# A nanobody against Cse2/CasB

A tryptophan on a helix, with a proline and a valine nearby, marks this site on the type I-E CRISPR-associated protein Cse2/CasB from Alphaproteobacteria.

Target: MPSSQQADNPGVIALRAAGEIGRLGTGELAELRRARVLAEIPAYWRVTVRAGVPETEDWQAILRIFSILTPRGAPEERKPLHDKARPWGAVLCDGGDLGWRAEGETPKPRLLSEARLAQLLAARGAMRRTLMIRAARMLAATRNPGDGVNVAQIAWSLIAPDRPEIIARDYYHRLDRPTRTVNEETPANG

Starting nanobody: EVQLVESGGGLVQPGGSLRLSCAASGRLSDYYFIGWFRQAPGQEREFVALILLASSKTDYSDSAKGRFTISRDNAKNTVYLQMNSLKPEDTGVYFCAARSRSNKNGHYWGQGTQVTVSS

Predicted starting complex, target first:
Amino acid sequence: MPSSQQADNPGVIALRAAGEIGRLGTGELAELRRARVLAEIPAYWRVTVRAGVPETEDWQAILRIFSILTPRGAPEERKPLHDKARPWGAVLCDGGDLGWRAEGETPKPRLLSEARLAQLLAARGAMRRTLMIRAARMLAATRNPGDGVNVAQIAWSLIAPDRPEIIARDYYHRLDRPTRTVNEETPANG
Amino acid sequence: EVQLVESGGGLVQPGGSLRLSCAASGRLSDYYFIGWFRQAPGQEREFVALILLASSKTDYSDSAKGRFTISRDNAKNTVYLQMNSLKPEDTGVYFCAARSRSNKNGHYWGQGTQVTVSS
């Protein structure tokens, strides 16, 4: 699908780009994850063409984040990275761990402290890109493979950073709510 | 203004060969990459091959590996796709795509050239 003349919505581009990165072979994904310069990797350009990604420093950071967060393994076995039910702010709190604050248990440390969250939300330009990438690396080290995140919110956080209240809201909402312990993960045909 | 003009398409029997050309305006060094995508009726455009113009590193789709070769001629500002051992499933419109170093907001596409592989 070529980019439409009106396809400049960062959320739509992000969903496409996350999908394209999710379909990369294991070697291609590994190349993107370790690349110092994304533009030297042919698969990077294939993703940008397929998803209609602008060539900006913010979009390079977004695609780097998606490459960091995309589950390892064969592409046919990967769950999609995008999960609209997992806001970026919530994931910055619980580290992608749905049982992070189980009812009746001591909560695990937050992925980002409140001080680090405040730094991230105030940062602009290169510093914001750096802090977002750092958070993605921390998340990748702690989350279960296949747990998702709202990739559109990640992209919007870099493209339109003047809306920090949404990320903060979702972070504190997660902090305030324990996850109940559930012995059945999914009801049959539920 | 970037202009990409494809040529070399046509009708060929299975097992045959074609060479597609993408003539680019300006110099090839003005681009990050030039590559080939194809589209069969009712399908989305799919990646075929690309070449990075700073390094000459190449990449191919699984269906192209071993059969297709992308190359460049700097003097003619042209990128080629040599297609060998063509199969009916290679049928489609082949588009050249590029990203200019001077315009980072979008990709440029040629008009396409038809390749038909028929038994």
């Amino acid at each position: 699908m070529p980019s439409s003349q009106q396809a400049d919505n960062p959320g739509v581009i992000a969903l496409r780009a996350a999908g394209e990165i999710g379909r990369l072979g294991t070697g291609e994904l590994a190349e993107l994850r370790r690349a110092r310069v994304l533009a030297e990797i042919p698969a990077y350009w294939r993703v940008t063409v397929r998803a209609g990604v602008p060539e900006t420093e913010d979009w390079q950071a977004i695609l780097r984040i998606f490459s960091i967060l995309t589950p390892r393994g064969a592409p046919e076995e990967r769950k999609p990275l995008h999960d609209k039910a997992r806001p970026w702010g919530a994931v910055l709190c619980d580290g992608g761990d749905l049982g992070w604050r189980a009812e009746g248990e001591t909560p695990k440390p937050r992925l980002l402290s409140e001080a680090r969250l405040a730094q991230l939300l105030a940062a602009r330009g290169a510093m914001r890109r750096t802090l977002m990438i750092r958070a993605a690396r921390m998340l990748a080290a702690t989350r279960n493979p296949g747990d998702g995140v709202n990739v559109a919110q990640i992209a919007w956080s870099l493209i339109a950073p003047d809306r920090p209240e949404i990320i903060a809201r979702d972070y504190y909402h997660r902090l305030d709510r324990p996850t109940r312990t559930v012995n059945e993960e999914t009801p049959a045909n539920g | 203004e970037v202009q990409l003009v494809e040529s070399g398409g046509g009708l060929v029997q299975p097992g045959g060969s074609l060479r597609l050309s993408c003539a680019a305006s300006g110099r090839l060094s003005d681009y990050y990459f030039i590559g080939w995508f194809r589209q069969a009726p009712g399908q989305e455009r799919e990646f075929v091959a690309l070449i990075l113009l700073a390094s000459s590193k190449t990449d191919y789709s699984d269906s192209a590996k071993g059969r297709f070769t992308i190359s460049r001629d700097n003097a003619k500002n042209t990128v080629y796709l040599q297609m060998n051992s063509l199969k009916p499933e290679d049928t489609g419109v082949y588009f050249c795509a590029a990203r200019s170093r001077s315009n980072k907001n979008g990709h440029y596409w040629g008009q396409g050239t038809q390749v038909t592989v028929s038994s």

Every structure here is computed, and every verdict on binding comes from a prediction rather than a measurement. Numbering runs sequentially along each chain, not by an antibody scheme. Each step makes swaps in the template, the best binder so far.

## Around the tryptophan

Step 1. The binder's Y32, in CDR1, rests against target W45. Is Y32R predicted to hurt or help binding?

Result: It helps, and becomes the template. R32 keeps the W45 contact and adds a salt bridge to target E55, the likely source of the gain.

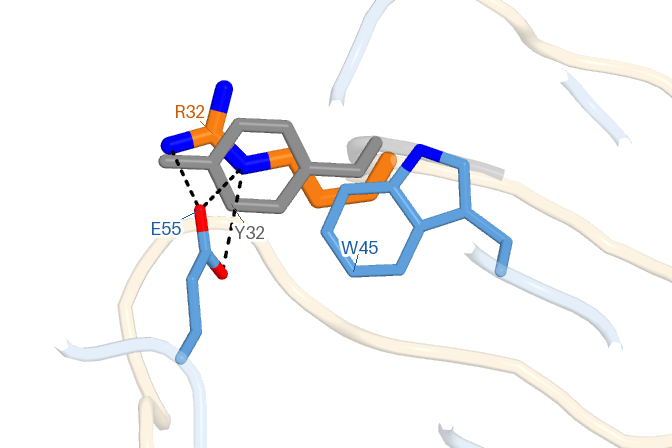
Y32R beside target W45 and E55, with the old side chain gray, the new one orange and target residues blue. Here and below, any dashes link polar atoms that lie close in one sampled model; a bond that most other predictions lack is treated as absent in the text.

Step 2. Binder L53, in CDR2, has no steady target contact, while H107, in CDR3, lies against target T48 and V49. Would L53M/H107D be expected to bind less well than the template?

Result: No, better, and both swaps carry forward. M53 stays clear of the target, D107 only grazes T48 and V49, and binder K57 loses a hydrogen bond to the target's E40 backbone. These contacts do not explain the gain.

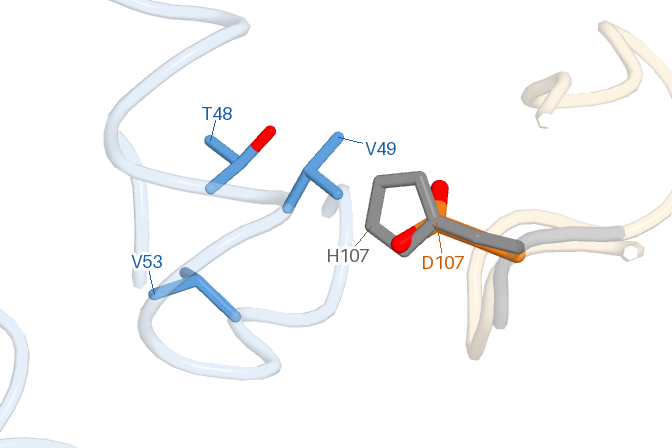
H107D with target T48, V49 and V53.

Step 3. Binder R32 meets target W45 and E55, and L52, in CDR2, covers target E40, P42 and W45. Would R32H/L52V count as maturing predicted affinity?

Result: No, it erodes it sharply. The pose shifts: H32 just brushes target A39 and E40, V52 hardly reaches P42, and binder F33 leaves target V49 for A39, E40 and I41. The shorter side chains probably fail to hold W45.

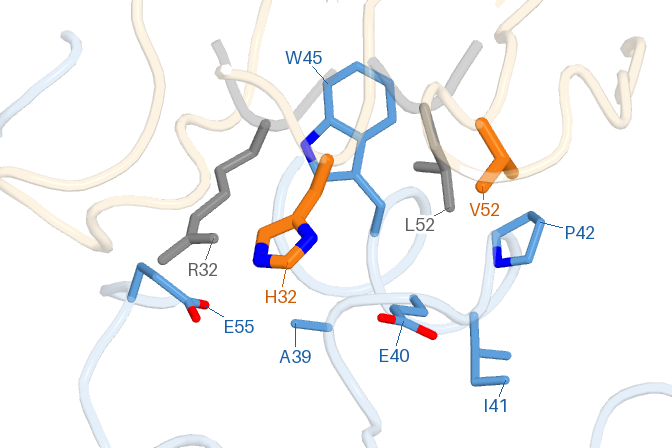
R32H/L52V with target A39, E40, P42, W45 and E55.

Step 4. Like R32, the binder's R99 in CDR3 leans on target W45; it also hydrogen-bonds to the target's V53 backbone. Binder N105 skims target P54 and T56. Suppose R32F/R99Y/N105M were introduced: what would happen to predicted binding?

Result: It would weaken greatly, with no reliable pose. Losing both arginines' polar contacts is a plausible cause.

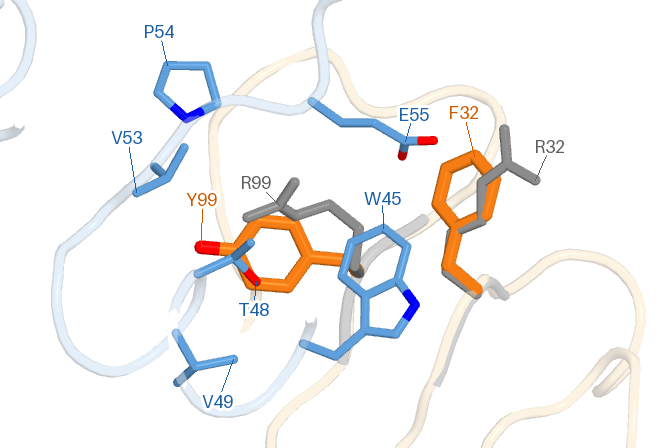
R32F/R99Y overlaid on the template's pose, near target W45, V53 and E55.

Step 5. Binder R32 and L52 both touch target W45, with R32 also reaching E55 and L52 reaching E40 and P42. Is predicted binding lost with R32N/L52D?

Result: Yes, it declines steeply, and the binder cannot be placed with confidence. Aspartate would put a negative charge against nonpolar rings and near target E40, though N32 may share the blame.

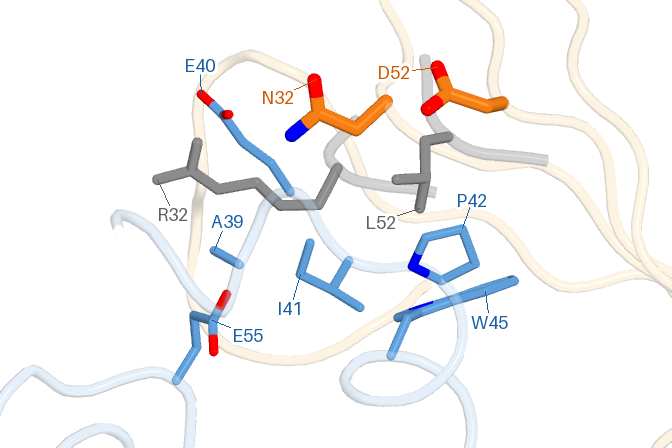
R32N/L52D with target E40, P42, W45 and E55.

Step 6. Binder R32 contacts target W45 and E55, N105 lightly touches P54 and T56, and D107 grazes T48 and V49. Could R32Y/N105S/D107L boost predicted binding?

Result: No, it reduces it greatly. Y32 keeps W45 without the salt bridge, S105 skims P54, and L107 settles against V49. The lost charges may matter more than the added nonpolar contact, but no swap is isolated.

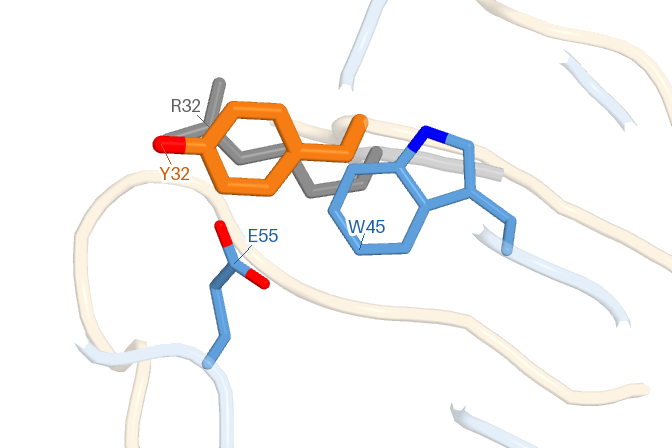
R32Y beside target W45 and E55.

## The CDR2 face and neighboring loops

Step 7. Binder D59, in CDR2, touches target P42 and forms a salt bridge with R46, but sits near the like-charged E28. Binder R32 still meets W45 and E55, and G106 has no steady contact. Does R32Y/D59L/G106Y hurt or help predicted binding?

Result: It helps, and all three swaps enter the template. Y32 lies against target W45 and E55, L59 against P42, A43 and R46, and binder D107 now rests on V49. Y106 makes no steady contact, so any contribution is probably indirect, perhaps through CDR3's shape.

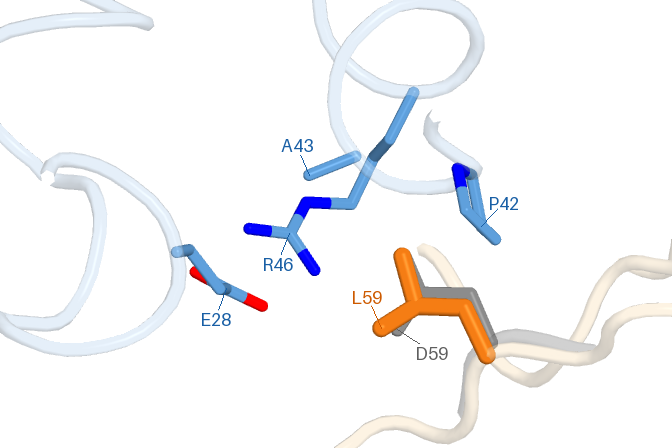
D59L with target E28, P42, A43 and R46.

Step 8. Binder R99 holds target W45 and the V53 backbone, K104 lies against E55 with a backbone-to-backbone hydrogen bond, and N105 brushes P54, E55 and T56. Would R99H/K104S/N105Q be expected to bind less well?

Result: Yes, far less well. The binder adopts another pose, with H99 on target R169 and neither S104 nor Q105 in steady contact. The original CDR3 residues probably help fix its position.

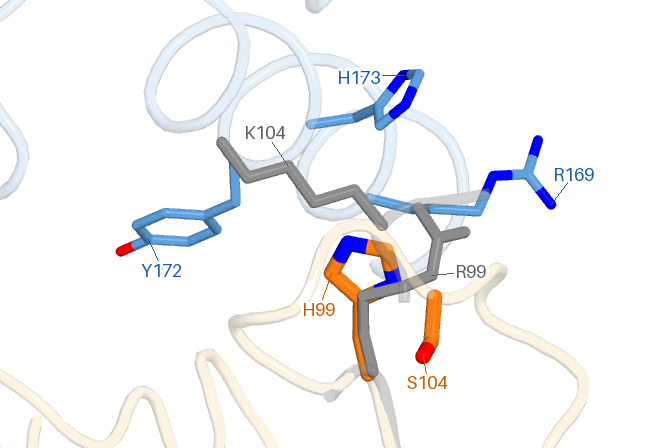
R99H/K104S, with the two binders superimposed, near target R169, Y172 and H173.

Step 9. Binder L59 covers target P42, A43 and R46. Would L59D mature predicted affinity?

Result: No, it stays about flat, and the template keeps L59. Aspartate regains the R46 salt bridge but loses A43 and again approaches E28, effects that may cancel. This suggests that step 7 owed its gain mainly to its other swaps.

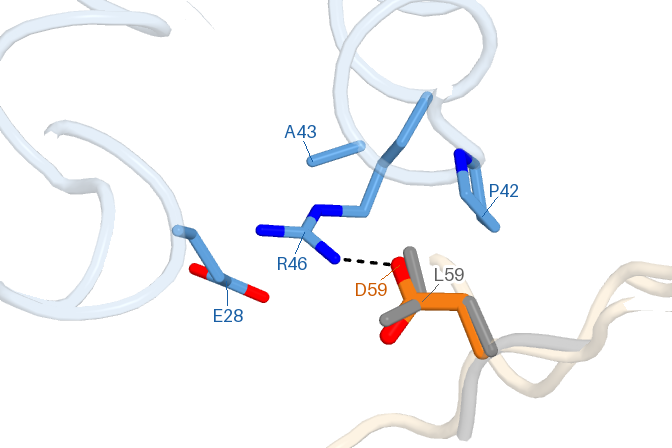
L59D with target E28, P42, A43 and R46.

Step 10. Binder L50 sits against target P42, W45 and R46, and L59 against P42, A43 and R46. Suppose L50Y/L59Y were introduced: how would predicted binding respond?

Result: It would weaken severely, leaving no dependable pose. Two aromatic rings may be too bulky for this shared patch.

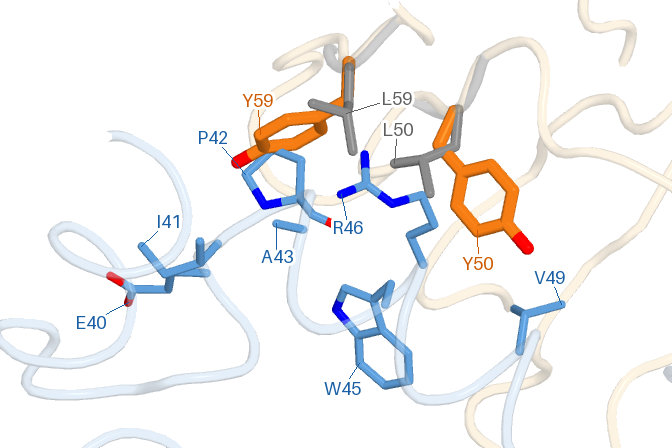
L50Y/L59Y overlaid on the template's pose, near target P42, A43, W45 and R46.

Step 11. Binder Y32 touches target W45 and E55, while L50 and L59 together cover P42, A43, W45 and R46. Is predicted binding lost with Y32W/L50S/L59T?

Result: Yes, it falls a long way, and no trustworthy pose emerges. Small polar side chains probably leave the patch underfilled, although W32 could also be responsible.

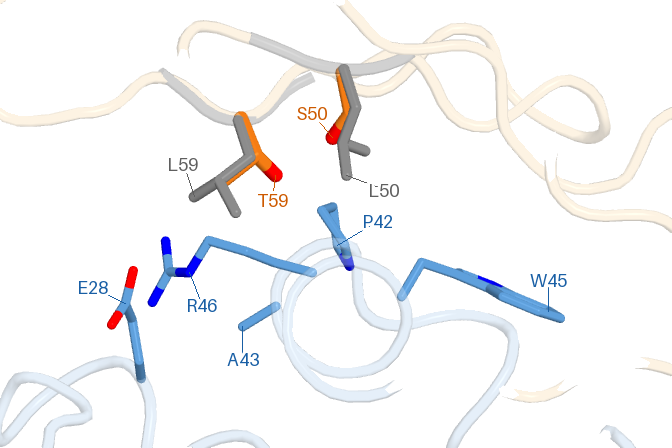
L50S/L59T overlaid on the template's pose, near target P42, A43, W45 and R46.

Step 12. Binder Y32 again offers contacts with target W45 and E55, and L59 with P42, A43 and R46. Could Y32I/L59M strengthen predicted binding?

Result: No, it drops sharply, and the placement is uncertain. Since position 59 accepts both leucine and aspartate, suspicion falls on the short, branched I32, but the swaps are not tested separately.

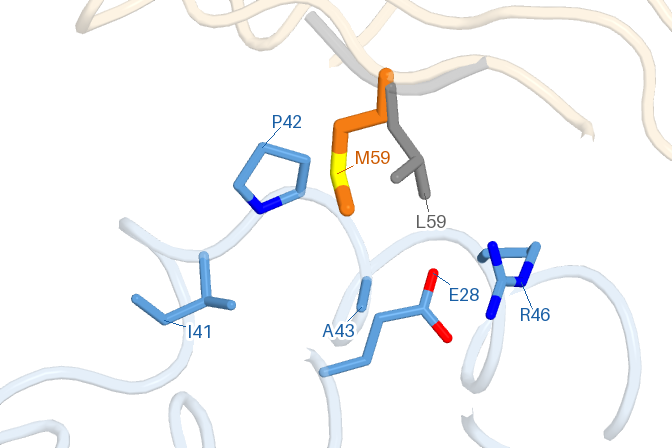
L59M overlaid on the template's pose, near target P42, A43 and R46.

## The valine side

Step 13. Binder F33 spans target W45 and V49, L52 covers E40, P42 and W45, and Y106 has no steady contact. Is F33S/L52F/Y106H predicted to hurt or help?

Result: It hurts badly, with no convincing pose. Serine removes a ring from the hydrophobic center, and F52 may crowd target P42; the part played by H106 is unclear.

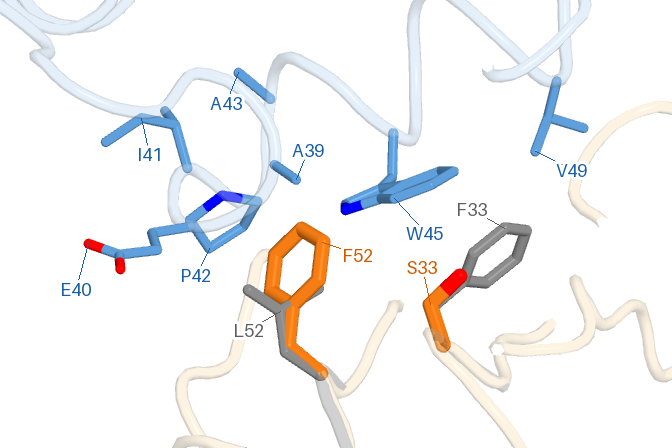
F33S/L52F overlaid on the template's pose, near target E40, P42, W45 and V49.

Step 14. Binder D107 rests on target V49. Would D107Y be expected to bind less well?

Result: Yes, much less well, and the pose becomes unreliable. Added bulk, lost charge or both could be responsible.

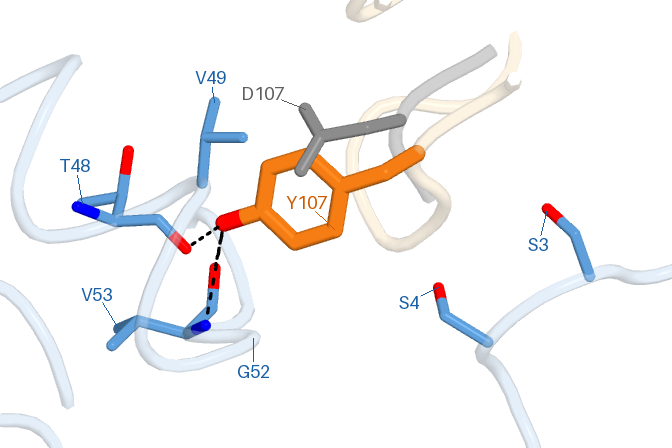
D107Y with target T48, V49, G52 and V53.

Step 15. Asparagine is about the size of binder D107, which touches target V49, but is neutral. Would D107N mature predicted affinity?

Result: No, it erodes it, though less than tyrosine does. N107 still touches V49, which suggests that the charge matters, even though D107 has no salt bridge to the target.

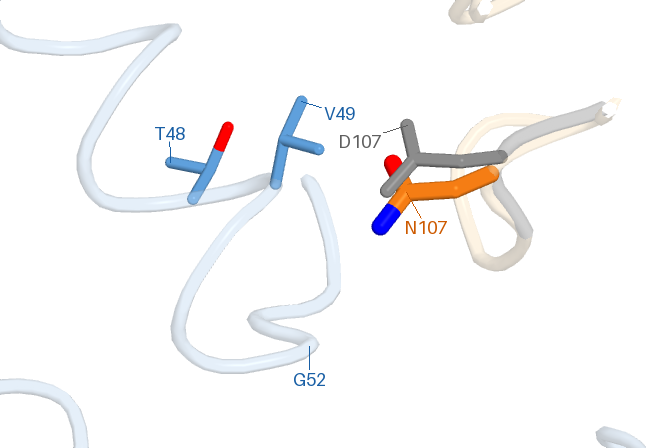
D107N with target T48, V49 and G52.

Step 16. Glutamine is neutral and one carbon longer than binder D107, the neighbor of target V49. Suppose D107Q were introduced: what would predicted binding do?

Result: It would weaken greatly, with no well-defined pose. Compared with asparagine, the extra length seems to add a further cost.

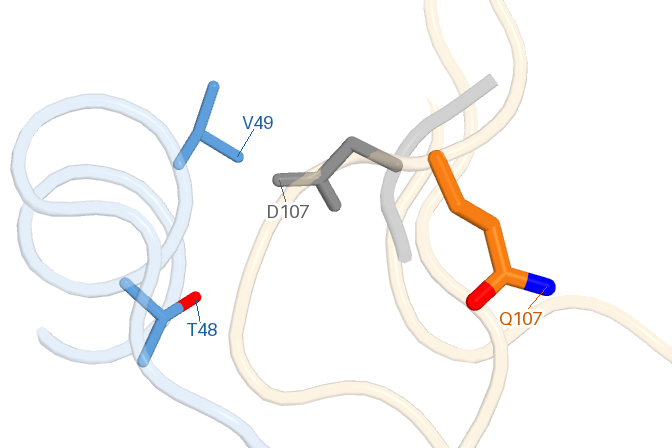
D107Q overlaid on the template's pose, near target T48 and V49.

## What this target wants

The best design comes from step 7. It carries L53M/D59L/G106Y/H107D, with tyrosine restored at 32. Its modelled interface is confident, and its predicted binding is far better than the starting nanobody's.

Final nanobody: EVQLVESGGGLVQPGGSLRLSCAASGRLSDYYFIGWFRQAPGQEREFVALILMASSKTLYSDSAKGRFTISRDNAKNTVYLQMNSLKPEDTGVYFCAARSRSNKNYDYWGQGTQVTVSS

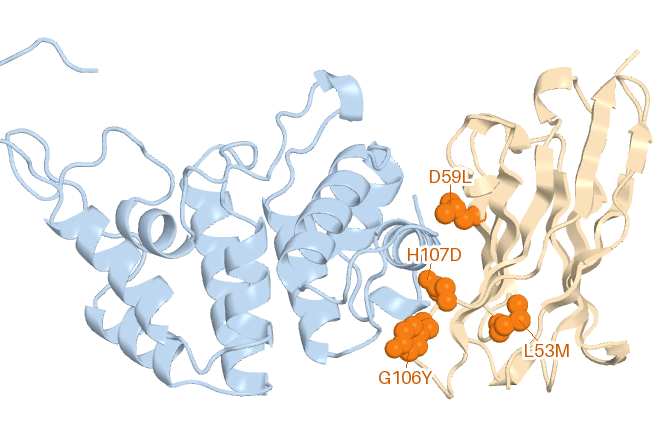
The final complex, with the target pale blue, the binder pale orange and side chains that differ from the start as orange spheres.

The predictions favor nonpolar cover over target P42, W45, R46 and V49: binder leucines at 50 and 52, F33, and the framework aromatics F37, F47 and W109, which are never varied. Toward target V53 and E55, they favor keeping binder R99 and K104, with tyrosine or arginine at 32 to reach from W45 to E55. Binder position 59 takes leucine or aspartate about equally, while 107 does best with a short, negatively charged aspartate. M53 and Y106 arrive with gains but have no established role.

The clearest thing to avoid is replacing binder D107 with a neutral residue, especially a larger one. Variants that resize L50 or L52, or replace F33 or R99, also fare poorly in the predictions, though each of those swaps comes with others.